A tyrosine on a beta strand, flanked by a glutamate and a loop bearing isoleucine and another tyrosine, marks the site studied here on a BppU N-terminal domain-containing protein from Paenibacillus. All structures are computed, so every effect on binding is a forecast rather than a measurement.

The target: MAMKNQNFEMFAGDTKNVTVTVTGVDLTGASVKWAMKKSIYNAEPDVYKDTLTGVTITAPDKFVIAFKPADTAALSGGFYHEAEVTDASGNVSTLLSGTITVNRSGV

The starting nanobody: QVQLVESGGGLVQSGDSLRLSCTASGRSISFYLVGWYRQAPGKRRELVADILDESFINYADSVKGRFTISRDNTKDTVYLQMNSLKPEDTAVYYCNAFRLLSKSSYWGKGTQVTVSS

Structure prediction before any mutation:
């Protein structure tokens, strides 16, 4: 089941793990793709993670997005983000969408 | 496949208001980033406003305070309320629906807005 309005904030350059709990989807044997982007006109997302790199499925209903400092050190402001699941049977569906605010570090 | 149909354009006078609608068919666009773009003759297509949800809305500087974007996902429709129209707002207005991970992008055929002084 896709979840809208999954909004959160972070500071640019932080090491941060974001745990997402999903409903209506069994992540056992699944893969997840996740990305965030400010502008649709750029060819590539500003940050991309997947279950090969940067996303870890930790339970049948949970996955973690792992941010490294370099992912966001040069970013600020509001970003659109979304995640997609491919379940164990190969079915692809939207998992979530929302916004991320990246705040500049005070130091 | 998603098909987008714009409506609500027309000829109005400076200072008037219009409300544009963009309605999707084929598939729901409730998870799409939806935007209004415009193109005047001889100019590049430019973003006017886009919306994901109530907490992610952007406007071009030239329309801030005059235009309002909103969406009704129960009708698969995105609206652009255009107040205090100026001759400079004359353009074809296009609706776009975009998904980041699939890189899916769908465009409507556009609706003409003409603002006379």
């Amino acid at each position: 089941m896709a979840m809208k309005n999954q909004n959160f904030e972070m500071f640019a350059g932080d090491t941060k793990n974001v745990t997402v709990t999903v409903t209506g989807v069994d992540l056992t044997g699944a893969s997840v793709k996740w990305a965030m982007k400010k502008s649709i006109y750029n060819a590539e997302p500003d940050v991309y993670k997947d279950t090969l790199t940067g996303v870890t499925i930790t339970a049948p209903d949970k996955f973690v997005i792992a941010f490294k400092p370099a992912d966001t050190a040069a970013l600020s402001g509001g970003f659109y983000h979304e995640a997609e699941v491919t379940d164990a049977s190969g079915n692809v569906s939207t998992l979530l969408s929302g916004t991320i605010t990246v705040n500049r570090s005070g130091v | 496949q998603v098909q987008l149909v714009e409506s609500g354009g027309g000829l109005v006078q400076s200072g008037d208001s219009l409300r544009l609608s963009c309605t999707a068919s084929g598939r729901s666009i409730s998870f799409y980033l939806v935007g209004w773009y415009r193109q005047a003759p001889g100019k590049r297509r430019e973003l006017v406003a886009d919306i994901l949800d109530e907490s992610f809305i952007n406007y071009a500087d030239s329309v801030k305070g005059r235009f309002t974007i909103s969406r009704d996902n129960t009708k698969d429709t995105v609206y652009l309320q255009m107040n205090s129209l100026k001759p400079e707002d004359t353009a074809v207005y296009y609706c776009n629906a975009f998904r980041l991970l699939s890189k899916s992008s769908y465009w409507g055929k556009g609706t003409q807005v003409t603002v006379s002084s």

Numbering is sequential along each chain, with no antibody scheme. Mutations are always in the binder, and each mutant is built on and compared with the reference, the best design so far.

Suppose we swap S to G at position 30, F to L at 98 and L to R at 101. The originals respectively graze target K4, touch I40 and nestle against A35 and E82. Is that an upgrade for binding?

No, a predicted downgrade, with no reliable pose. Arginine may suit the leucine's close packing poorly.

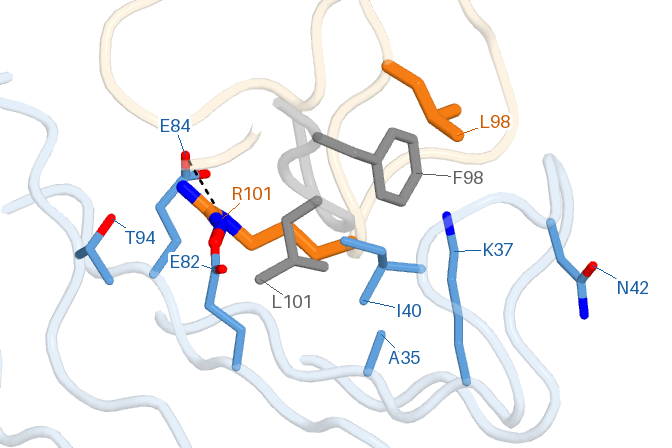
L to R at 101 and F to L at 98 near target A35, I40 and E82, with old side chains gray, new ones orange and target residues blue. Only one of the repeated predictions is pictured each time, with dashes for its possible hydrogen bonds; the discussion ignores those that don't recur across predictions.

Take S to M at position 30, which grazes target K4, and F to S at 56, which rests on target F79, Y80 and T99. Is the effect enhancing, neutral or detrimental?

Neutral, as modelled, so the reference stays. Binder M30 still grazes K4, and S56 keeps only Y80. Binder L33 and D50 gain contacts with that tyrosine, perhaps offsetting the lost ring.

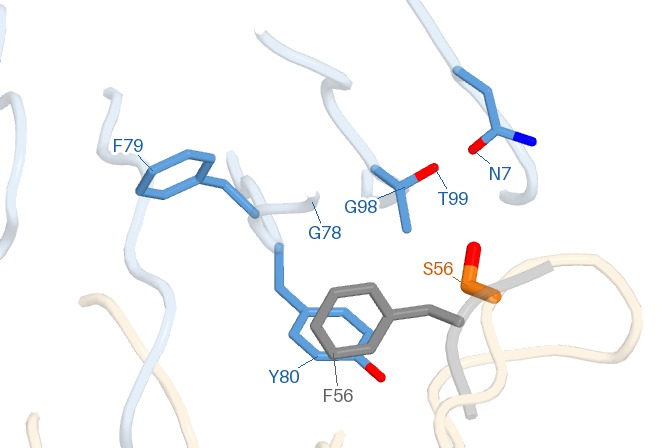
F to S at 56 near target F79, Y80 and T99.

How is binding affected by F to Q at position 31, S to N at 102 and K to Y at 103? Binder F31 touches target A2, K4 and T94, S102 has no steady partner, and K103 pairs with target E44.

Negatively, in the prediction, and no dependable complex emerges. Losing the ring or the salt bridge could be responsible.

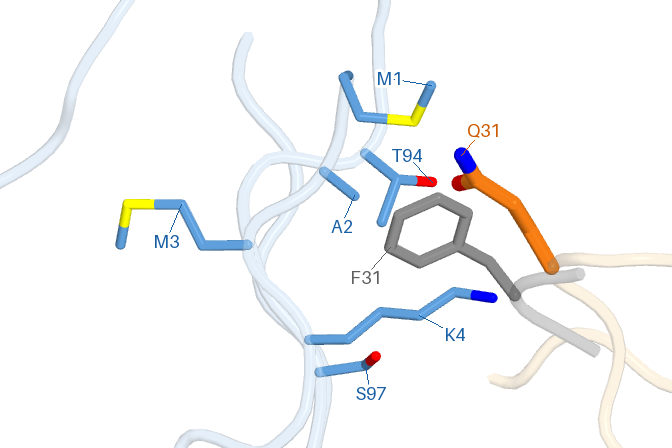
F to Q at 31 near target A2, K4 and T94.

Suppose we put in L to W at position 100, which lies against target A35, K37, Y80 and E82, and S to Y at the unengaged 102. Is that an upgrade?

No, a computed downgrade. The placement is uncertain, and two added rings may crowd this version of CDR3, though neither can be blamed alone.

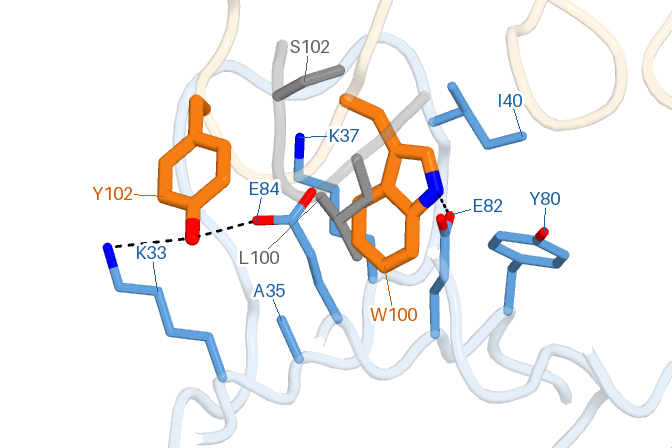
L to W at 100 and S to Y at 102 near target K37, Y80 and E82.

How would you classify F to W at position 31, D to H at 53 and R to S at 99? Binder F31 covers target K4, D53 brushes target N5, and R99 bonds to target E82 and T94.

Detrimental to predicted affinity. Without a trustworthy pose, the larger ring's effect cannot be separated from the lost charges.

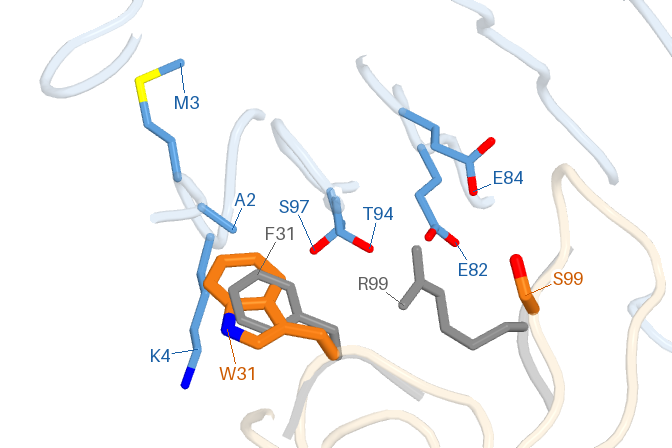
F to W at 31 and R to S at 99 near target K4, E82 and T94.

What happens to binding with L to I at position 52, R to E at 99 and L to F at 100? Both leucines touch target Y80, and the arginine forms a salt bridge with target E82.

It is expected to suffer, and no clear pose appears. Repulsion between the two glutamates is one plausible cause.

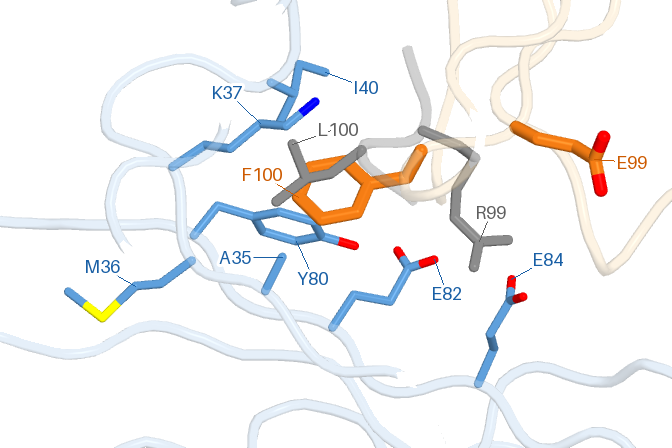
L to F at 100 and R to E at 99 near target Y80 and E82.

Would F to Q at position 56 and L to Y at 100, both replacing contacts of target Y80, be an upgrade?

No, a predicted downgrade, without a settled complex. Disturbing two hydrophobic contacts around one tyrosine may be too much.

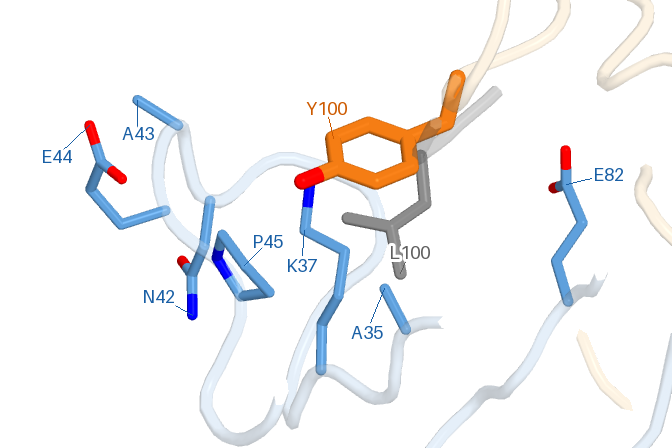
L to Y at 100 near target K37, P45 and E82.

Consider S to W at position 30 and F to L at 31, both beside target K4, plus F to W at 56, against target F79 and Y80. Enhancing, neutral or detrimental?

Detrimental, as computed. The binder finds no convincing position, possibly because two tryptophans are hard to accommodate.

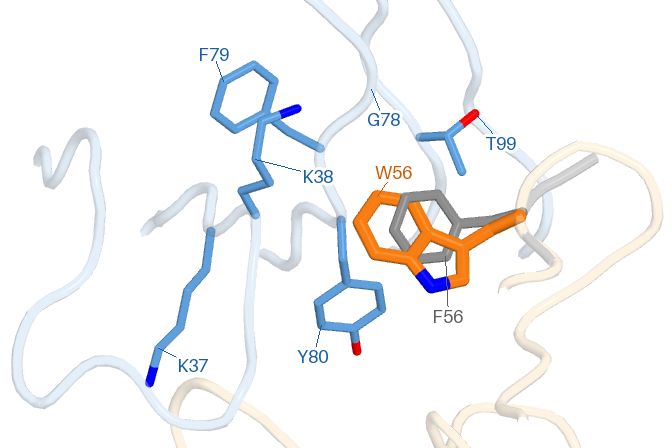
F to W at 56 near target F79, Y80 and T99.

How is binding affected by S to R at position 30, F to L at 31 and R to L at 99? The first two sit by target K4, while the old arginine bonds to target E82 and T94.

Positively, by prediction, and this mutant becomes the reference. Binder R30 makes a backbone hydrogen bond to target K4, and L31 keeps the ring's contacts while adding a backbone bond to target S97. Binder L99 only skims E82, and K103 also loses its salt bridge. Backbone pairing seems to matter more here than those charge pairs.

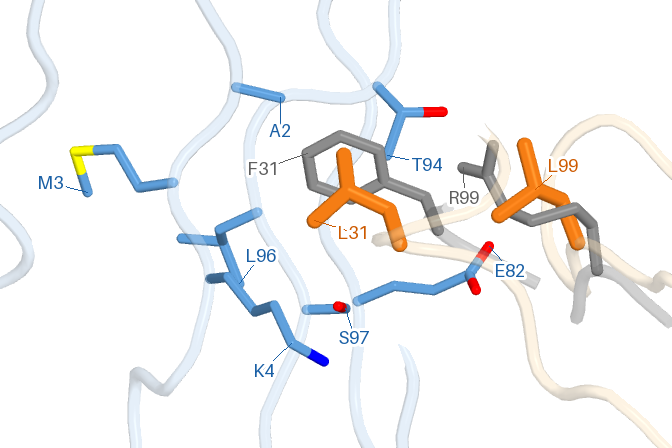
F to L at 31 and R to L at 99 near target K4, E82 and S97.

Suppose we swap L to F at position 31, L to I at 52 and F to M at 56. The first bonds to target S97, and the others lean on target Y80. Is that an upgrade?

No, a large predicted downgrade, with no credible pose. All three remain hydrophobic, which suggests that shape matters too.

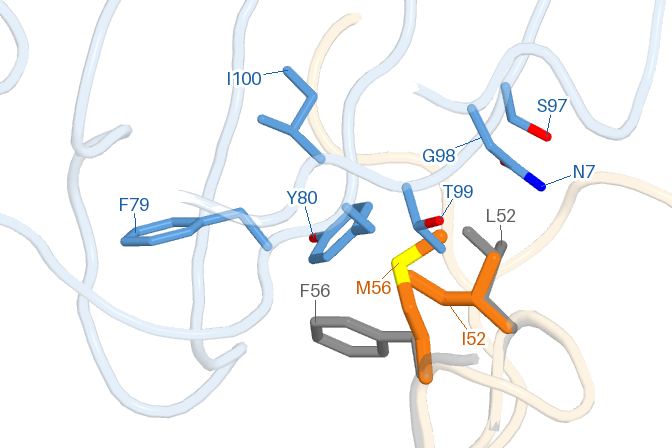
F to M at 56 and L to I at 52, overlaid on the reference pose, near target F79, Y80 and G98.

Take D to K at position 50, F to W at 56 and L to H at 101. The originals respectively brush target I40, cover F79 and Y80, and fit against A35 and E82. Enhancing, neutral or detrimental?

Strongly detrimental in the model, leaving the placement unresolved. A polar ring may be a poor substitute for leucine, though the other mutations could contribute.

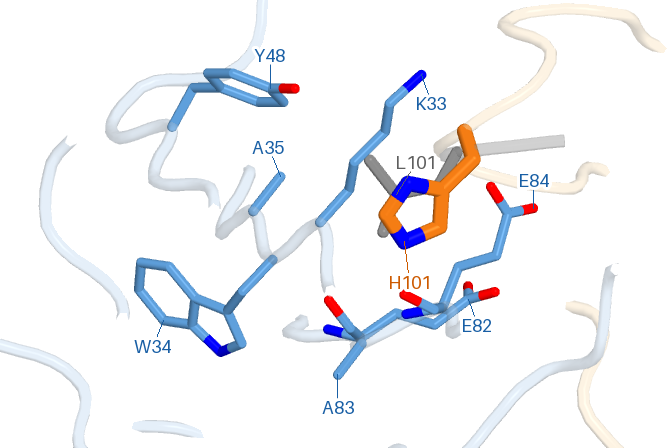
L to H at 101 near target W34, A35 and E82.

How does binding respond to D to S at position 53, S to Q at 55 and L to F at 101? The first two lie by target T99, and the leucine against target W34, A35 and E82.

Very negatively, as predicted, with no reliable complex. Even a nonpolar ring may fit badly at 101.

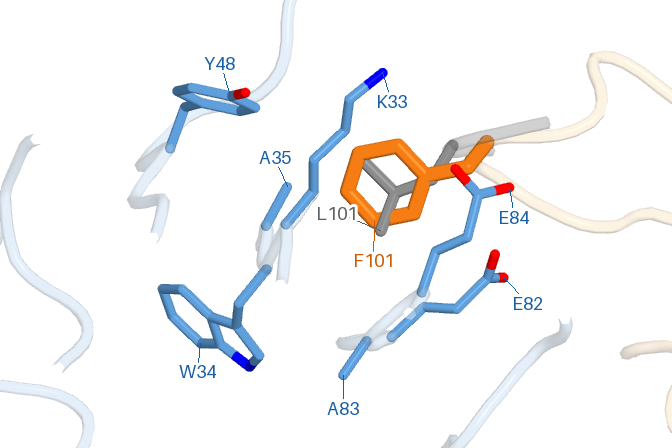
L to F at 101 near target W34, A35 and E82.

Suppose we introduce L to Y at position 31, D to E at 53 and L to M at 99. The originals respectively bond to target S97, graze N5 and N7, and skim E82. Is that an upgrade?

No, a steep computed downgrade. The pose is uncertain, but tyrosine might obstruct the close approach to S97.

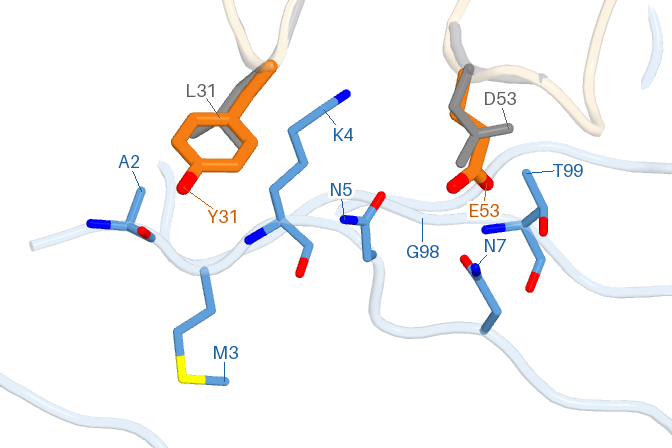
L to Y at 31 and D to E at 53, overlaid on the reference pose, near target K4, N5 and N7.

How would you classify R to G at position 30, L to A at 33 and L to F at 100? The arginine bonds to target K4 through the backbone, and both leucines touch target Y80.

Severely detrimental to modelled affinity, with no firm placement. Glycine may loosen CDR1 while alanine removes packing.

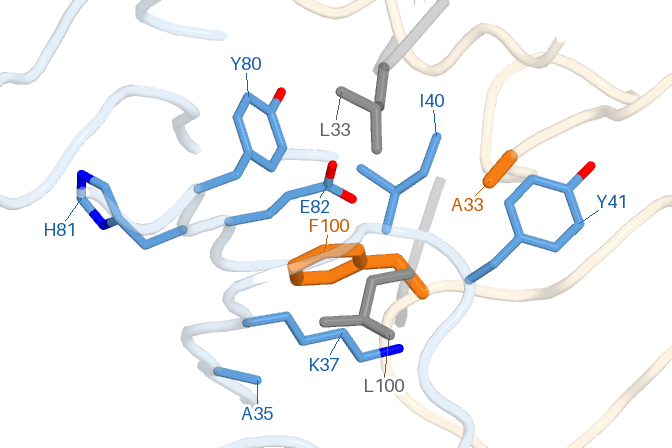
L to F at 100 and L to A at 33 near target I40, Y80 and E82.

How is binding affected by R to S at position 30, D to N at 53 and L to I at 100? The originals respectively bond to target K4, graze N5 and N7, and touch K37, Y80 and E82.

It isn't, really, in the prediction, and the reference stays. Binder S30 touches K4, N53 hydrogen-bonds to target N5 and N7, and I100 adds target A35. These gains may balance the lost backbone bond.

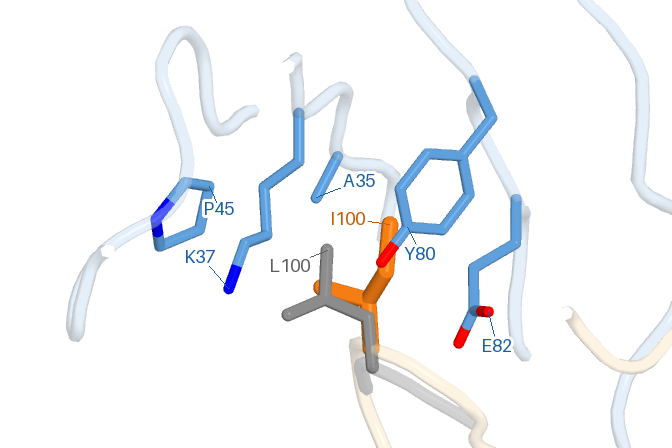
L to I at 100 near target A35, K37 and Y80.

Suppose we swap L to I at position 33, D to A at 50 and L to F at 52. The originals respectively touch target I40 and Y80, brush I40, and cover Y80 and G98. Is that an upgrade?

Yes, a large predicted upgrade, and the new reference. Binder F52 spans target Y80, S97, G98 and T99, I33 keeps Y80, and A50 still brushes I40. Glycine's missing side chain probably leaves a flat bed for the ring, and removing a charge beside isoleucine may also help. No single mutation can take the credit.

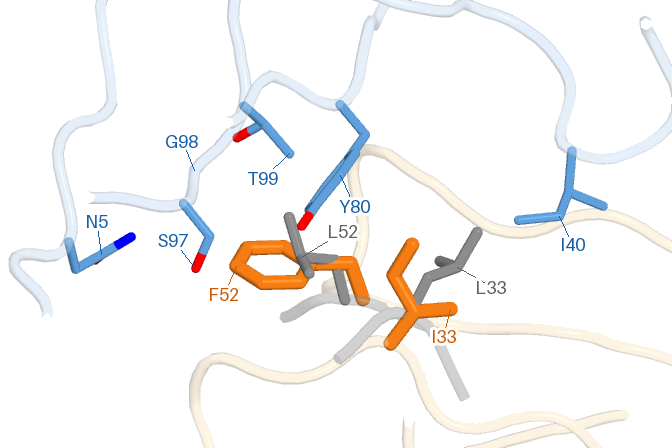
L to F at 52 and L to I at 33 near target Y80, S97 and G98.

Consider L to N at position 31, S to G at 55 and N to D at 58. The originals respectively engage target M3, N5 and S97, touch T99, and hold I40 and Y41. Enhancing, neutral or detrimental?

Highly detrimental, as computed. Binder N31 touches only target K4 and lacks the S97 backbone bond, while G55 loses T99. Binder D58 gains a hydrogen bond to target S39, apparently too little compensation.

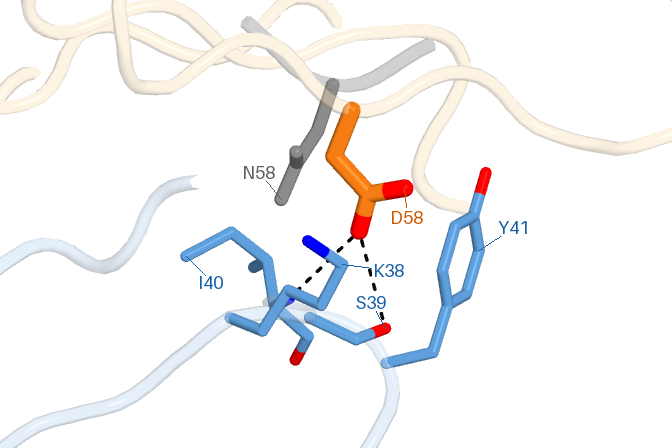
N to D at 58 near target S39, I40 and Y41.

What happens to binding with F to Y at position 56, Y to G at 59 and L to D at 101? The originals respectively cover target F79 and Y80, graze Y41, and lie against A35, E82 and E84.

It is expected to fall sharply, with no dependable pose. Aspartate probably sacrifices packing and repels the two target glutamates.

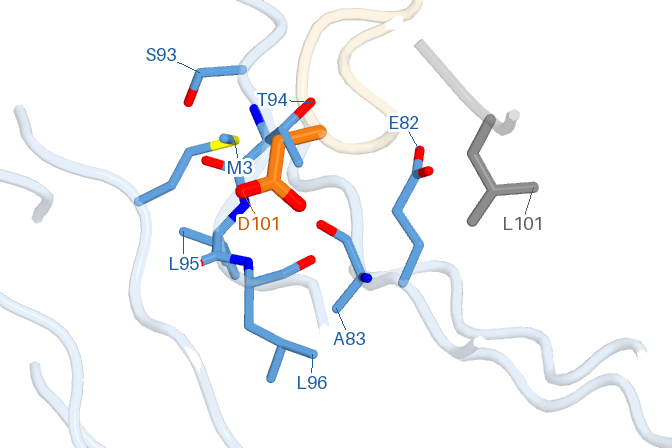
L to D at 101, overlaid on the reference pose, near target E82, A83 and T94.

Suppose we put in N to V at position 96, which has no steady partner, and L to W at 100, which touches target K37, I40 and Y80. Is that an upgrade?

Yes, a predicted upgrade, and both mutations are kept. Binder W100 adds target A35 and P45, and S102 now hydrogen-bonds to target E82 and T94. Binder V96 still makes no steady contact, so any contribution is presumably indirect. The same tryptophan fares worse alongside Y102 in the starting nanobody, suggesting that its value depends on its surroundings.

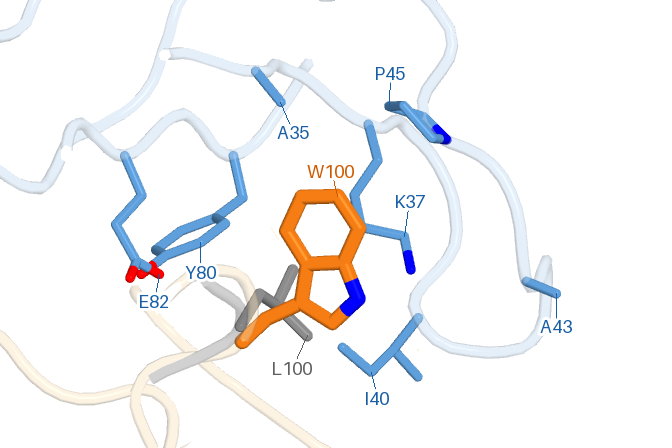
L to W at 100 near target A35, P45 and Y80.

This last mutant is the overall best, predicted to bind far better than the start. It carries R30, L31, I33, A50, F52, V96, L99 and W100.

Its sequence: QVQLVESGGGLVQSGDSLRLSCTASGRSIRLYIVGWYRQAPGKRRELVAAIFDESFINYADSVKGRFTISRDNTKDTVYLQMNSLKPEDTAVYYCVAFLWLSKSSYWGKGTQVTVSS

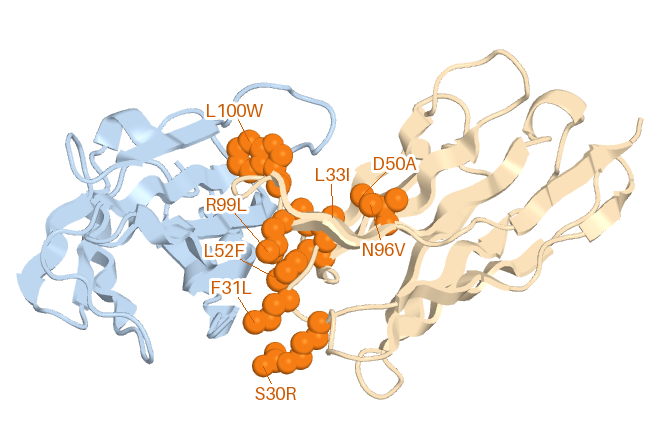
The final complex, with the target pale blue, the binder pale orange and side chains that differ from the start as orange spheres.

What does this target want from a binder?

The predictions favor hydrophobic cover around target Y80, supplied by binder I33, F52, F56 and W100. Position 56 tolerates serine in one setting, and 100 also accepts leucine or isoleucine. Binder L47, N58 and F98 hold the target loop around I40. Leucines at binder positions 31 and 101 combine packing with backbone hydrogen bonds to target S97 and E82, respectively, while the starting salt bridges appear dispensable.

The predictions disfavor charges or rings at 101, polar replacements at 31, an acid at 99, and large rings at 100 and 102 together. Each warning comes from mutants with several mutations, so it is a tendency rather than an isolated effect.